Substitutions in a minibinder against a Thermoprotei YbaK domain protein

The target is a YbaK/aminoacyl-tRNA synthetase-associated domain-containing protein from Thermoprotei.

Target sequence: MEFDDTVETVEKASRLSGYPRTLIVKTLLLKVGERYLAAVVRGDRRVDLNKAEKVFGKRVSLARPNEVRSILGVDVGAVTPISARVKSLQVVLDPAIATQEFVVCGSGSLNRLYQVRVQDLLNYLKPMLLDIFK

Starting binder: GYGSLFYIGEGAESSEGKVFPYYSGNISEEEARKRMREFLSFFPKEALEELREAYLRALEREYKKTGDEEFYRRMKKQIDELFDEALKKA

Predicted complex (target, then binder):
């Protein structure tokens, strides 16, 4: 089941920052069977859970808020890709992001956003480019 | 199948040799293999067999475009080794 919280957070980031949704990225925690991975998705897109289930051959869902807090050390609305805990997971990144020069992402604070060069983000996370998004 | 699950053909180049498009960023071949081994542990046997074929098809397409036999042989060996190991554990 998909939660609307992430869409509203991207909309607020876009309005407050003045950047379009295509320059904002969101980091989600996915539960794949009994395991977890991070998904970094462009703000105008979302995880396609049906496609993800087809790819992985297992049930895929958004992690529950208590799981996000336990695993990532932050509340759902505060997730950031600039995180040692995110980096320690398998990370799947939206290929649409990889072609851009920079993106805007969360910082762990509701009052702050980071502008990050995409190459620096890729070098930090070293993600798998896998299109499970729509 | 998997359709366009793999992002291939971006002109990524590495001085240590190209890691076949499993991972993006400045990642060593050794680290990429380590992460790929863990990634494959997410999949049941049937999905691994389909994924292996997808990787091999992508590698074949890349070989037809470049003619780089050394890269093809090296990547095919790595793909086969990683998937053989994963299938034994699945």
């Amino acid at each position: 089941m998909e939660f609307d919280d992430t869409v509203e957070t991207v909309e607020k980031a876009s309005r407050l920052s003045g950047y379009p949704r295509t320059l904002i990225v969101k980091t989600l925690l996915l539960k794949v069977g009994e395991r977890y991975l991070a998904a970094v998705v462009r703000g105008d897109r979302r995880v396609d859970l049906n496609k993800a289930e087809k790819v992985f051959g297992k049930r895929v869902s958004l992690a529950r808020p208590n799981e996000v807090r336990s695993i990532l050390g932050v509340d759902v609305g505060a997730v950031t890709p600039i995180s040692a805990r995110v980096k320690s997971l398998q990370v799947v990144l939206d290929p649409a992001i990889a072609t851009q020069e920079f993106v805007v992402c969360g910082s762990g604070s509701l009052n702050r956003l980071y502008q990050v060069r995409v190459q620096d983000l890729l070098n930090y996370l070293k993600p798998m480019l896998l299109d499970i998004f729509k | 199948g998997y359709g366009s699950l793999f992002y291939i053909g971006e002109g990524a180049e590495s001085s240590e040799g190209k890691v076949f498009p499993y991972y993006s960023g400045n990642i060593s071949e050794e680290e990429a293999r380590k992460r790929m081994r863990e990634f494959l542990s997410f999949f049941p046997k049937e999905a691994l067999e389909e994924l292996r074929e997808a990787y091999l098809r992508a590698l074949e397409r890349e070989y037809k475009k470049t003619g780089d036999e050394e890269f093809y042989r090296r990547m095919k060996k790595q793909i086969d080794e990683l998937f053989d190991e994963a299938l034994k554990k699945a």

All structures here are modeled, so every effect on binding is a prediction rather than a measurement.

Trial 1, F42→K, is predicted to impair binding severely. In the starting baseline, F42 on the binder's first helix nestles among target V32, R35, Y36, L37, F56 and Q90, and its backbone hydrogen-bonds to target K58. The lysine variant cannot be placed reliably, probably because a flexible, charged side chain suits this largely hydrophobic patch poorly.

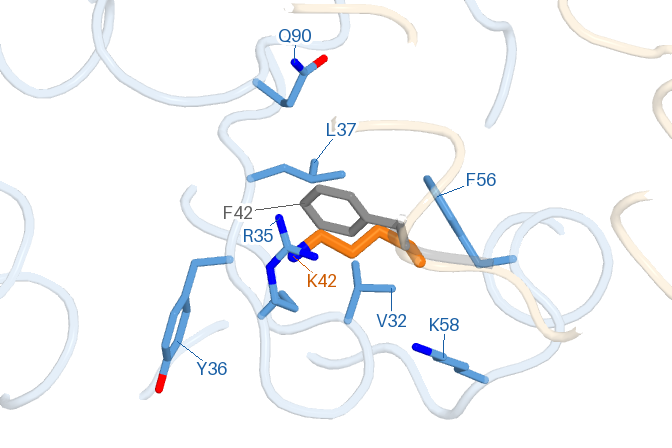
F42→K overlaid on the earlier pose, with the old side chain gray, the new one orange, and target residues including V32, L37 and F56 blue. The close-ups each come from a single predicted structure, whose polar contacts are dashed; the text counts only contacts that most of the models share.

Trial 2, F6→D/S24→Y/F43→R, is strongly disfavored by the calculation. Of these binder loop residues, S24 lies against target L122 and L129 and pairs backbones with P127, F43 covers target V55 and F56, and F6 makes no lasting contact. No dependable binding mode remains. Crowding at 24 or charge at 43 could be responsible.

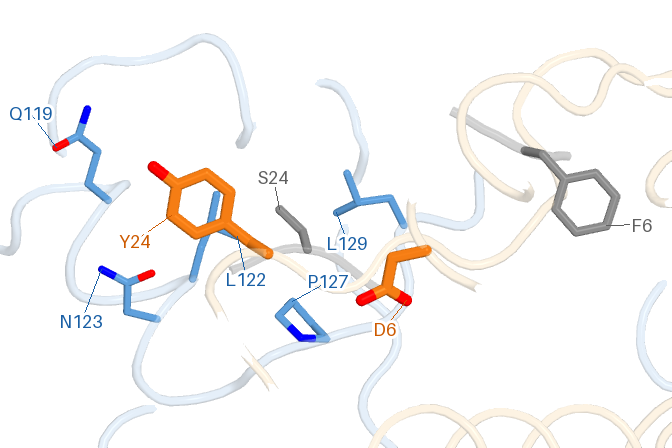
S24→Y and F6→D, with target L122, P127 and L129.

Trial 3, G25→L/F43→W/P44→F, leaves predicted binding about the same and is not kept. In the binder's loops, L25 now rests on target L122, N123 and K126, W43 extends to target L130, and F44 trades contact with target K58 for a backbone hydrogen bond with F56. However, the binder moves and its S24 and N26 lose their backbone hydrogen bonds, perhaps canceling the gains.

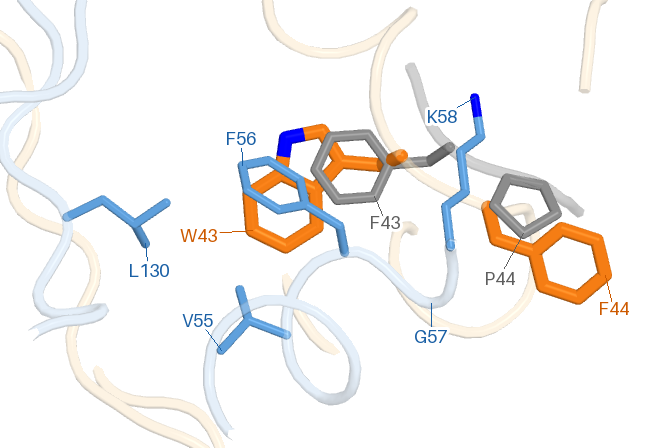
F43→W and P44→F, with target V55, F56, G57 and L130.

Trial 4, L5→V, is neutral in the calculation and is dropped. Neither side chain at this loop position engages the target consistently.

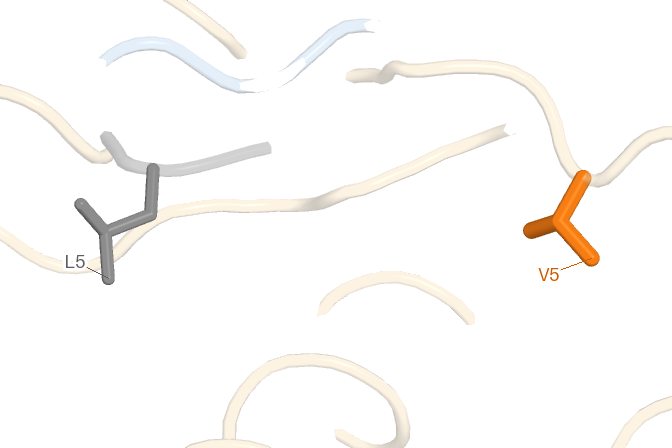
L5→V, with the old binder overlaid on the new pose and no target residue nearby.

Trial 5, F20→Y/P21→G/F43→Y, is predicted to improve binding greatly and becomes the baseline. Binder Y43 keeps the old ring's contacts with target V55 and F56, while loop residues Y20 and G21 begin to graze target L129 and L130. Binder N26 gains contact with target N123 and a hydrogen bond to K126, though binder S24 leaves target L122. Glycine may let the loop settle better than rigid proline does, but no single substitution can be credited.

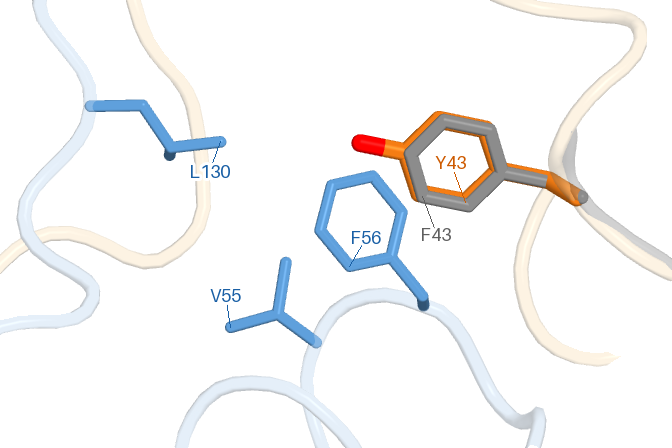
F43→Y, with target V55, F56 and L130.

Trial 6, G17→N/S24→N/N26→D, is expected to hurt badly. All three loop positions hydrogen-bond to the target in the baseline: G17 to target D131, S24 to target P127, and N26 to target N123 and K126. The variant has no reliable placement, possibly because the new side chains disturb the loop shape those bonds require.

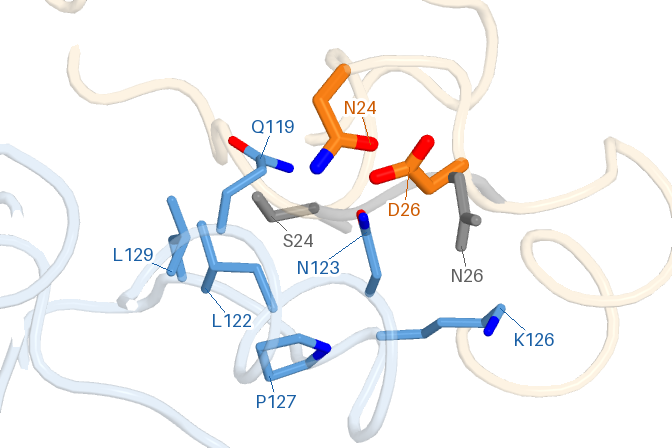
S24→N and N26→D overlaid on the earlier pose, with target N123, K126 and P127.

Trial 7, P44→S, is strongly favored by the calculation and joins the baseline. Just past the binder's first helix, proline rests against target G57 and K58. Serine keeps the G57 contact and forms a backbone hydrogen bond with target F56, while binder F39 now reaches target V92 and L130. The backbone bond to target K58 passes from binder F42 to S41. Removing proline frees a backbone NH, which plausibly helps. Yet F44 also bonded to F56 in trial 3, amid other changes and with no net gain, so serine's small size or the context may matter too.

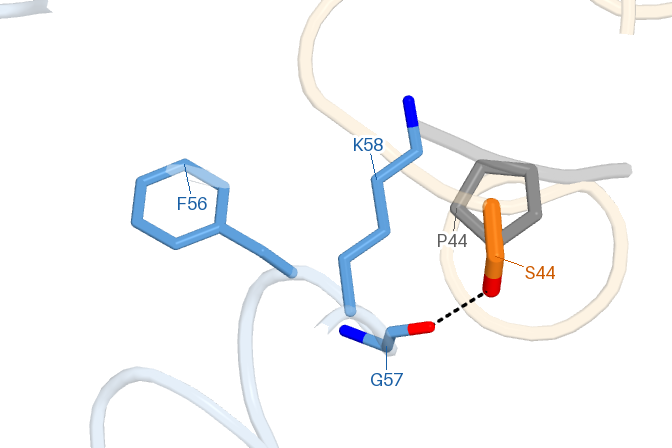
P44→S, with target F56, G57 and K58.

For trial 8, Y23→E, the predicted effect is negative. The loop tyrosine lies over target P127 and M128 and hydrogen-bonds to Q90, whereas glutamate only brushes P127. Binder N26 also loses its hold on target N123 and K126, suggesting that the ring steadies this stretch of loop.

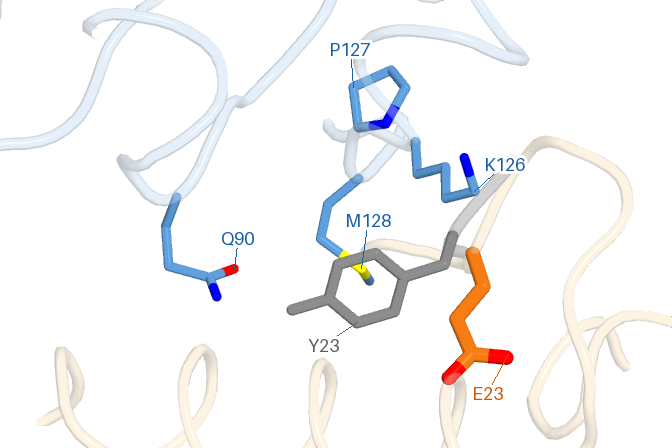
Y23→E, with target Q90, P127 and M128.

Trial 9, Y22→W, makes little predicted difference and is not kept. Either loop residue pairs its backbone with that of target L129, an interaction that need not depend on which ring is attached.

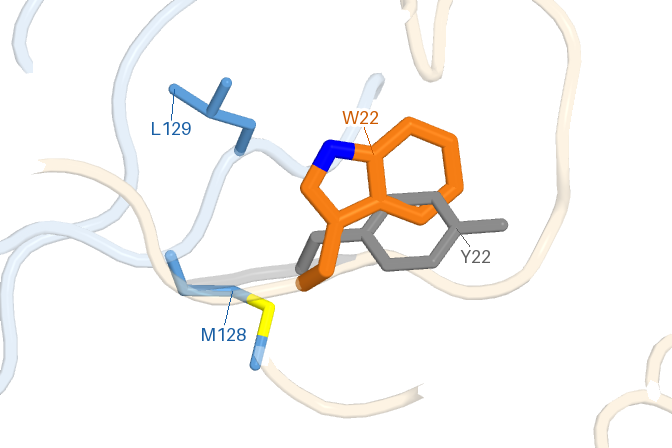
Y22→W, with target M128 and L129.

Trial 10, E13→M/R35→P/F39→V, is heavily disfavored by the calculation. On the binder's first helix, R35 hydrogen-bonds to target Q90 and K126, and F39 fits among target F56, Q90, V92, M128 and L130. Binder loop residue E13 has no regular target partner. The variant yields no trustworthy complex. Proline may disrupt the helix, and valine may be too short to replace the ring.

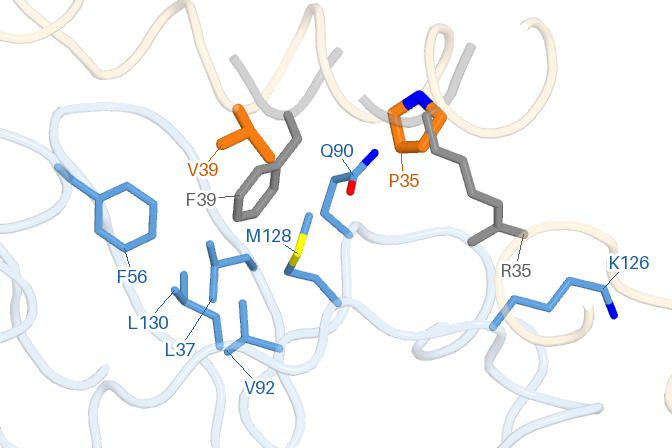
F39→V and R35→P overlaid on the earlier pose, with target F56, Q90, K126 and M128.

Trial 11, G21→Y/F42→W/Y43→M, has a large negative predicted effect. Binder W42 retains phenylalanine's neighbors, but M43 only skims target V55 and F56. The binder repositions, its Y21 takes over backbone pairing with target L129 from Y22, and its S24 detaches from target P127 and L129. Added bulk or the missing ring at 43 could be the cause.

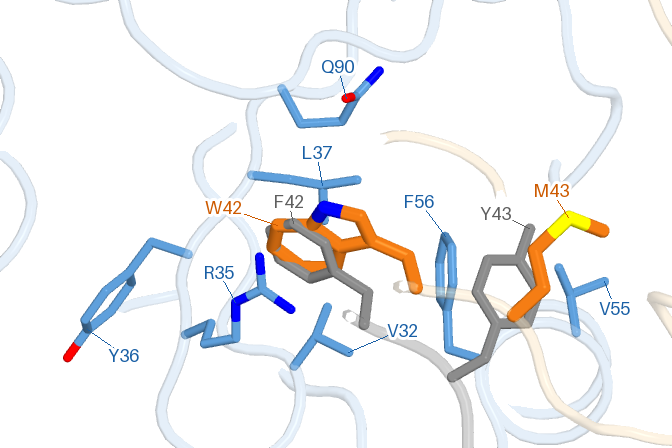
F42→W and Y43→M, with target V32, L37, V55 and F56.

Trial 12, E16→D/I27→K/R35→G, is predicted to impair binding sharply. Binder I27, in the loop, and R35, on the helix, both lean on target K126, and neither replacement does. Binder N26 loses its hydrogen bond to that lysine too, and position 16 gives up a faint contact with target D131. Charge repulsion from K27 or a helix loosened by glycine might contribute.

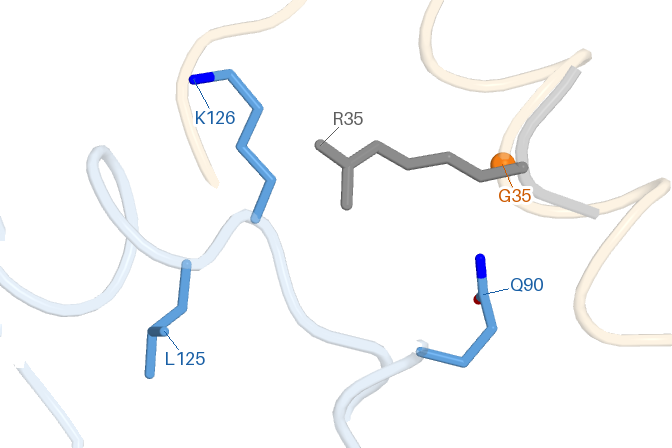
Binder R35→G, with target Q90, L125 and K126.

Trial 13, M36→Y/F39→Q/Y43→F, is expected to hurt a great deal. On the binder helix, position 36 loses target M128, and Q39 retains only M128 from the ring's broad patch. The binder reorients, with F43 reaching target M128 and L130, while its Y22 and Y23 lose their hydrogen bonds. Polar glutamine in a mostly nonpolar site is a likely, though unisolated, cause.

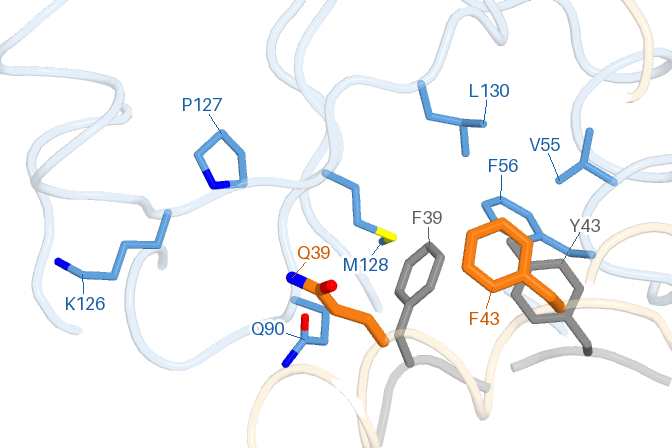
F39→Q and Y43→F, with target F56, M128 and L130.

Trial 14, binder R35→N, comes out about even in the calculation and is not kept. Asparagine only grazes target Q90 and K126, and binder Y23 and N26 lose hydrogen bonds to them. In apparent compensation, binder E31 meets K126 and binder E38 hydrogen-bonds to Q90. Loss of the arginine alone therefore seems insufficient to explain trials 10 and 12.

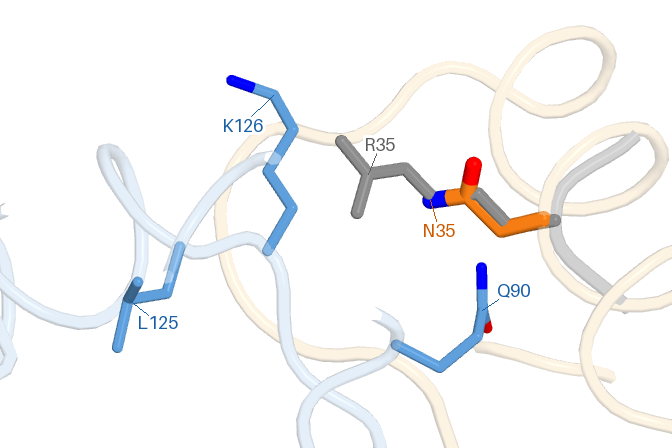
Binder R35→N, with target Q90, L125 and K126.

Trial 15, K88→A, is expected neither to help nor to hurt, and the baseline stands. Neither residue at this site on the binder's third helix holds on to the target. A new hydrogen bond from binder E38 to target Q90 brings no evident benefit.

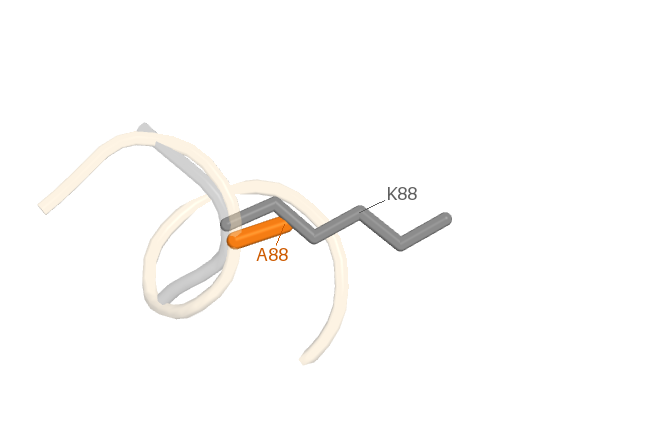
K88→A, with no target residue close enough to show.

Trial 16, I8→A/Y22→E/F42→Q, is strongly disfavored by the calculation. In the baseline, binder I8 has no persistent target contact, Y22 pairs backbones with target L129, and F42 fills the patch around target V32 and L37. No convincing binding mode survives. As in trial 1, a polar residue replaces the ring at 42, making it the leading suspect.

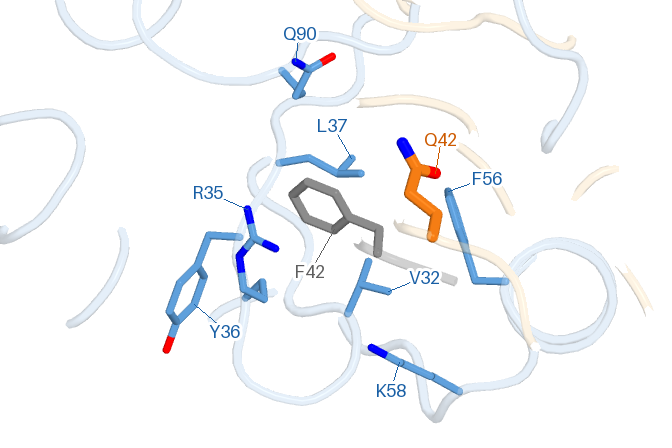
F42→Q overlaid on the earlier pose, with target V32, L37 and F56.

For trial 17, S24→W/G25→T/Y43→T, the predicted effect is strongly negative. Binder W24 loses serine's hold on target P127 and L129, and T43 keeps target F56 but not V55. Binder T25 gains a hydrogen bond to target N123 as binder N26 lets go of it. Tryptophan may be too bulky for the loop, and threonine too small to replace a ring.

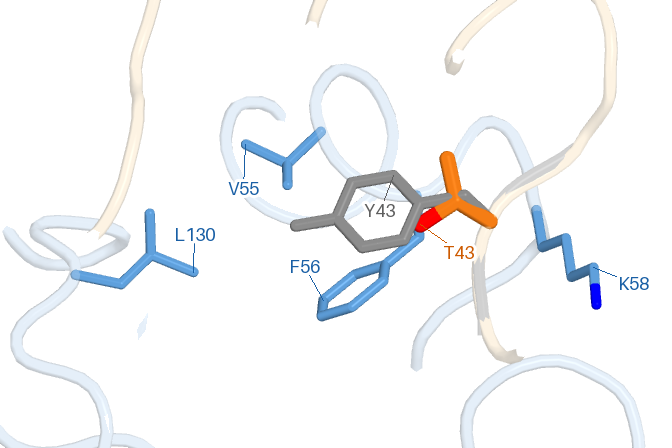
Y43→T, with target V55, F56, K58 and L130.

Trial 18, F39→G, is predicted to impair binding drastically. The ring's contacts with target F56, Q90, V92, M128 and L130 dwindle to a light touch on Q90. The binder slides, breaking its Y22 bond to target L129 and its Y23 bond to target Q90. This lone substitution points to F39 as an anchor, although glycine may also weaken the helix.

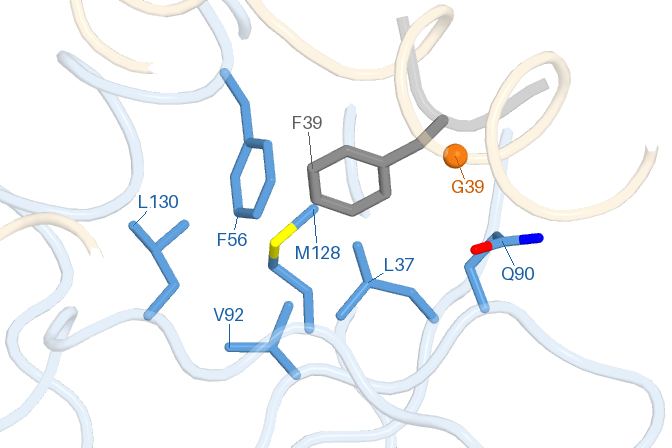
F39→G, with target F56, V92, M128 and L130.

Trial 19, V19→A, leaves predicted binding essentially unchanged and is not kept. Either loop residue only skirts target V55 and L130, with alanine also nearing D131. New hydrogen bonds from binder K18 to the backbone of target K54 and V55 give no net advantage.

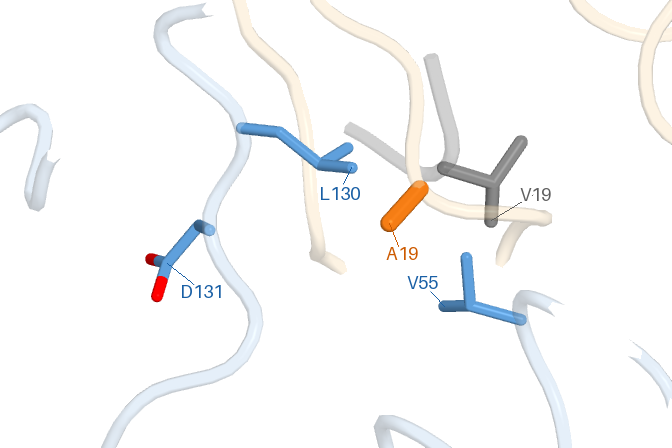
V19→A, with target V55, L130 and D131.

The best design overall comes from trial 7 and carries F20→Y/P21→G/F43→Y/P44→S. The calculation strongly favors it over the start and models its interface with confidence.

Final binder: GYGSLFYIGEGAESSEGKVYGYYSGNISEEEARKRMREFLSFYSKEALEELREAYLRALEREYKKTGDEEFYRRMKKQIDELFDEALKKA

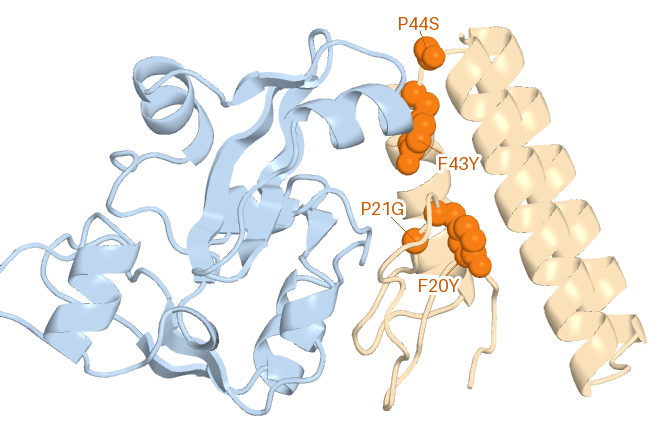
The final complex, with the target pale blue, the binder pale orange and side chains that differ from the start as orange spheres.

Against this target, the predictions favor an aromatic cluster around target F56. Binder F39 reaches toward target V92, M128 and L130, binder F42 toward target V32 and L37, and binder Y43 over target V55. Phenylalanine is the supported choice at 39 and 42, where single substitutions that remove the ring are very costly. At 43, every variant without a ring fares much worse, though each carries other changes. Serine is preferred to proline at binder position 44, where the backbone can bond to target F56.

The predictions also favor keeping binder residues 22 to 27 along target N123 to L129, with backbone pairing at 22 and 24, a tyrosine ring at 23 and hydrogen bonds from N26. The Y20/G21 pair is worth retaining together with Y43. Avoid glutamate at binder position 23 and, on the weaker evidence of combined substitutions, larger residues than serine at 24 and proline or glycine at 35. The single changes tried at peripheral or noncontacting binder positions 5, 19 and 88 offer no predicted gain.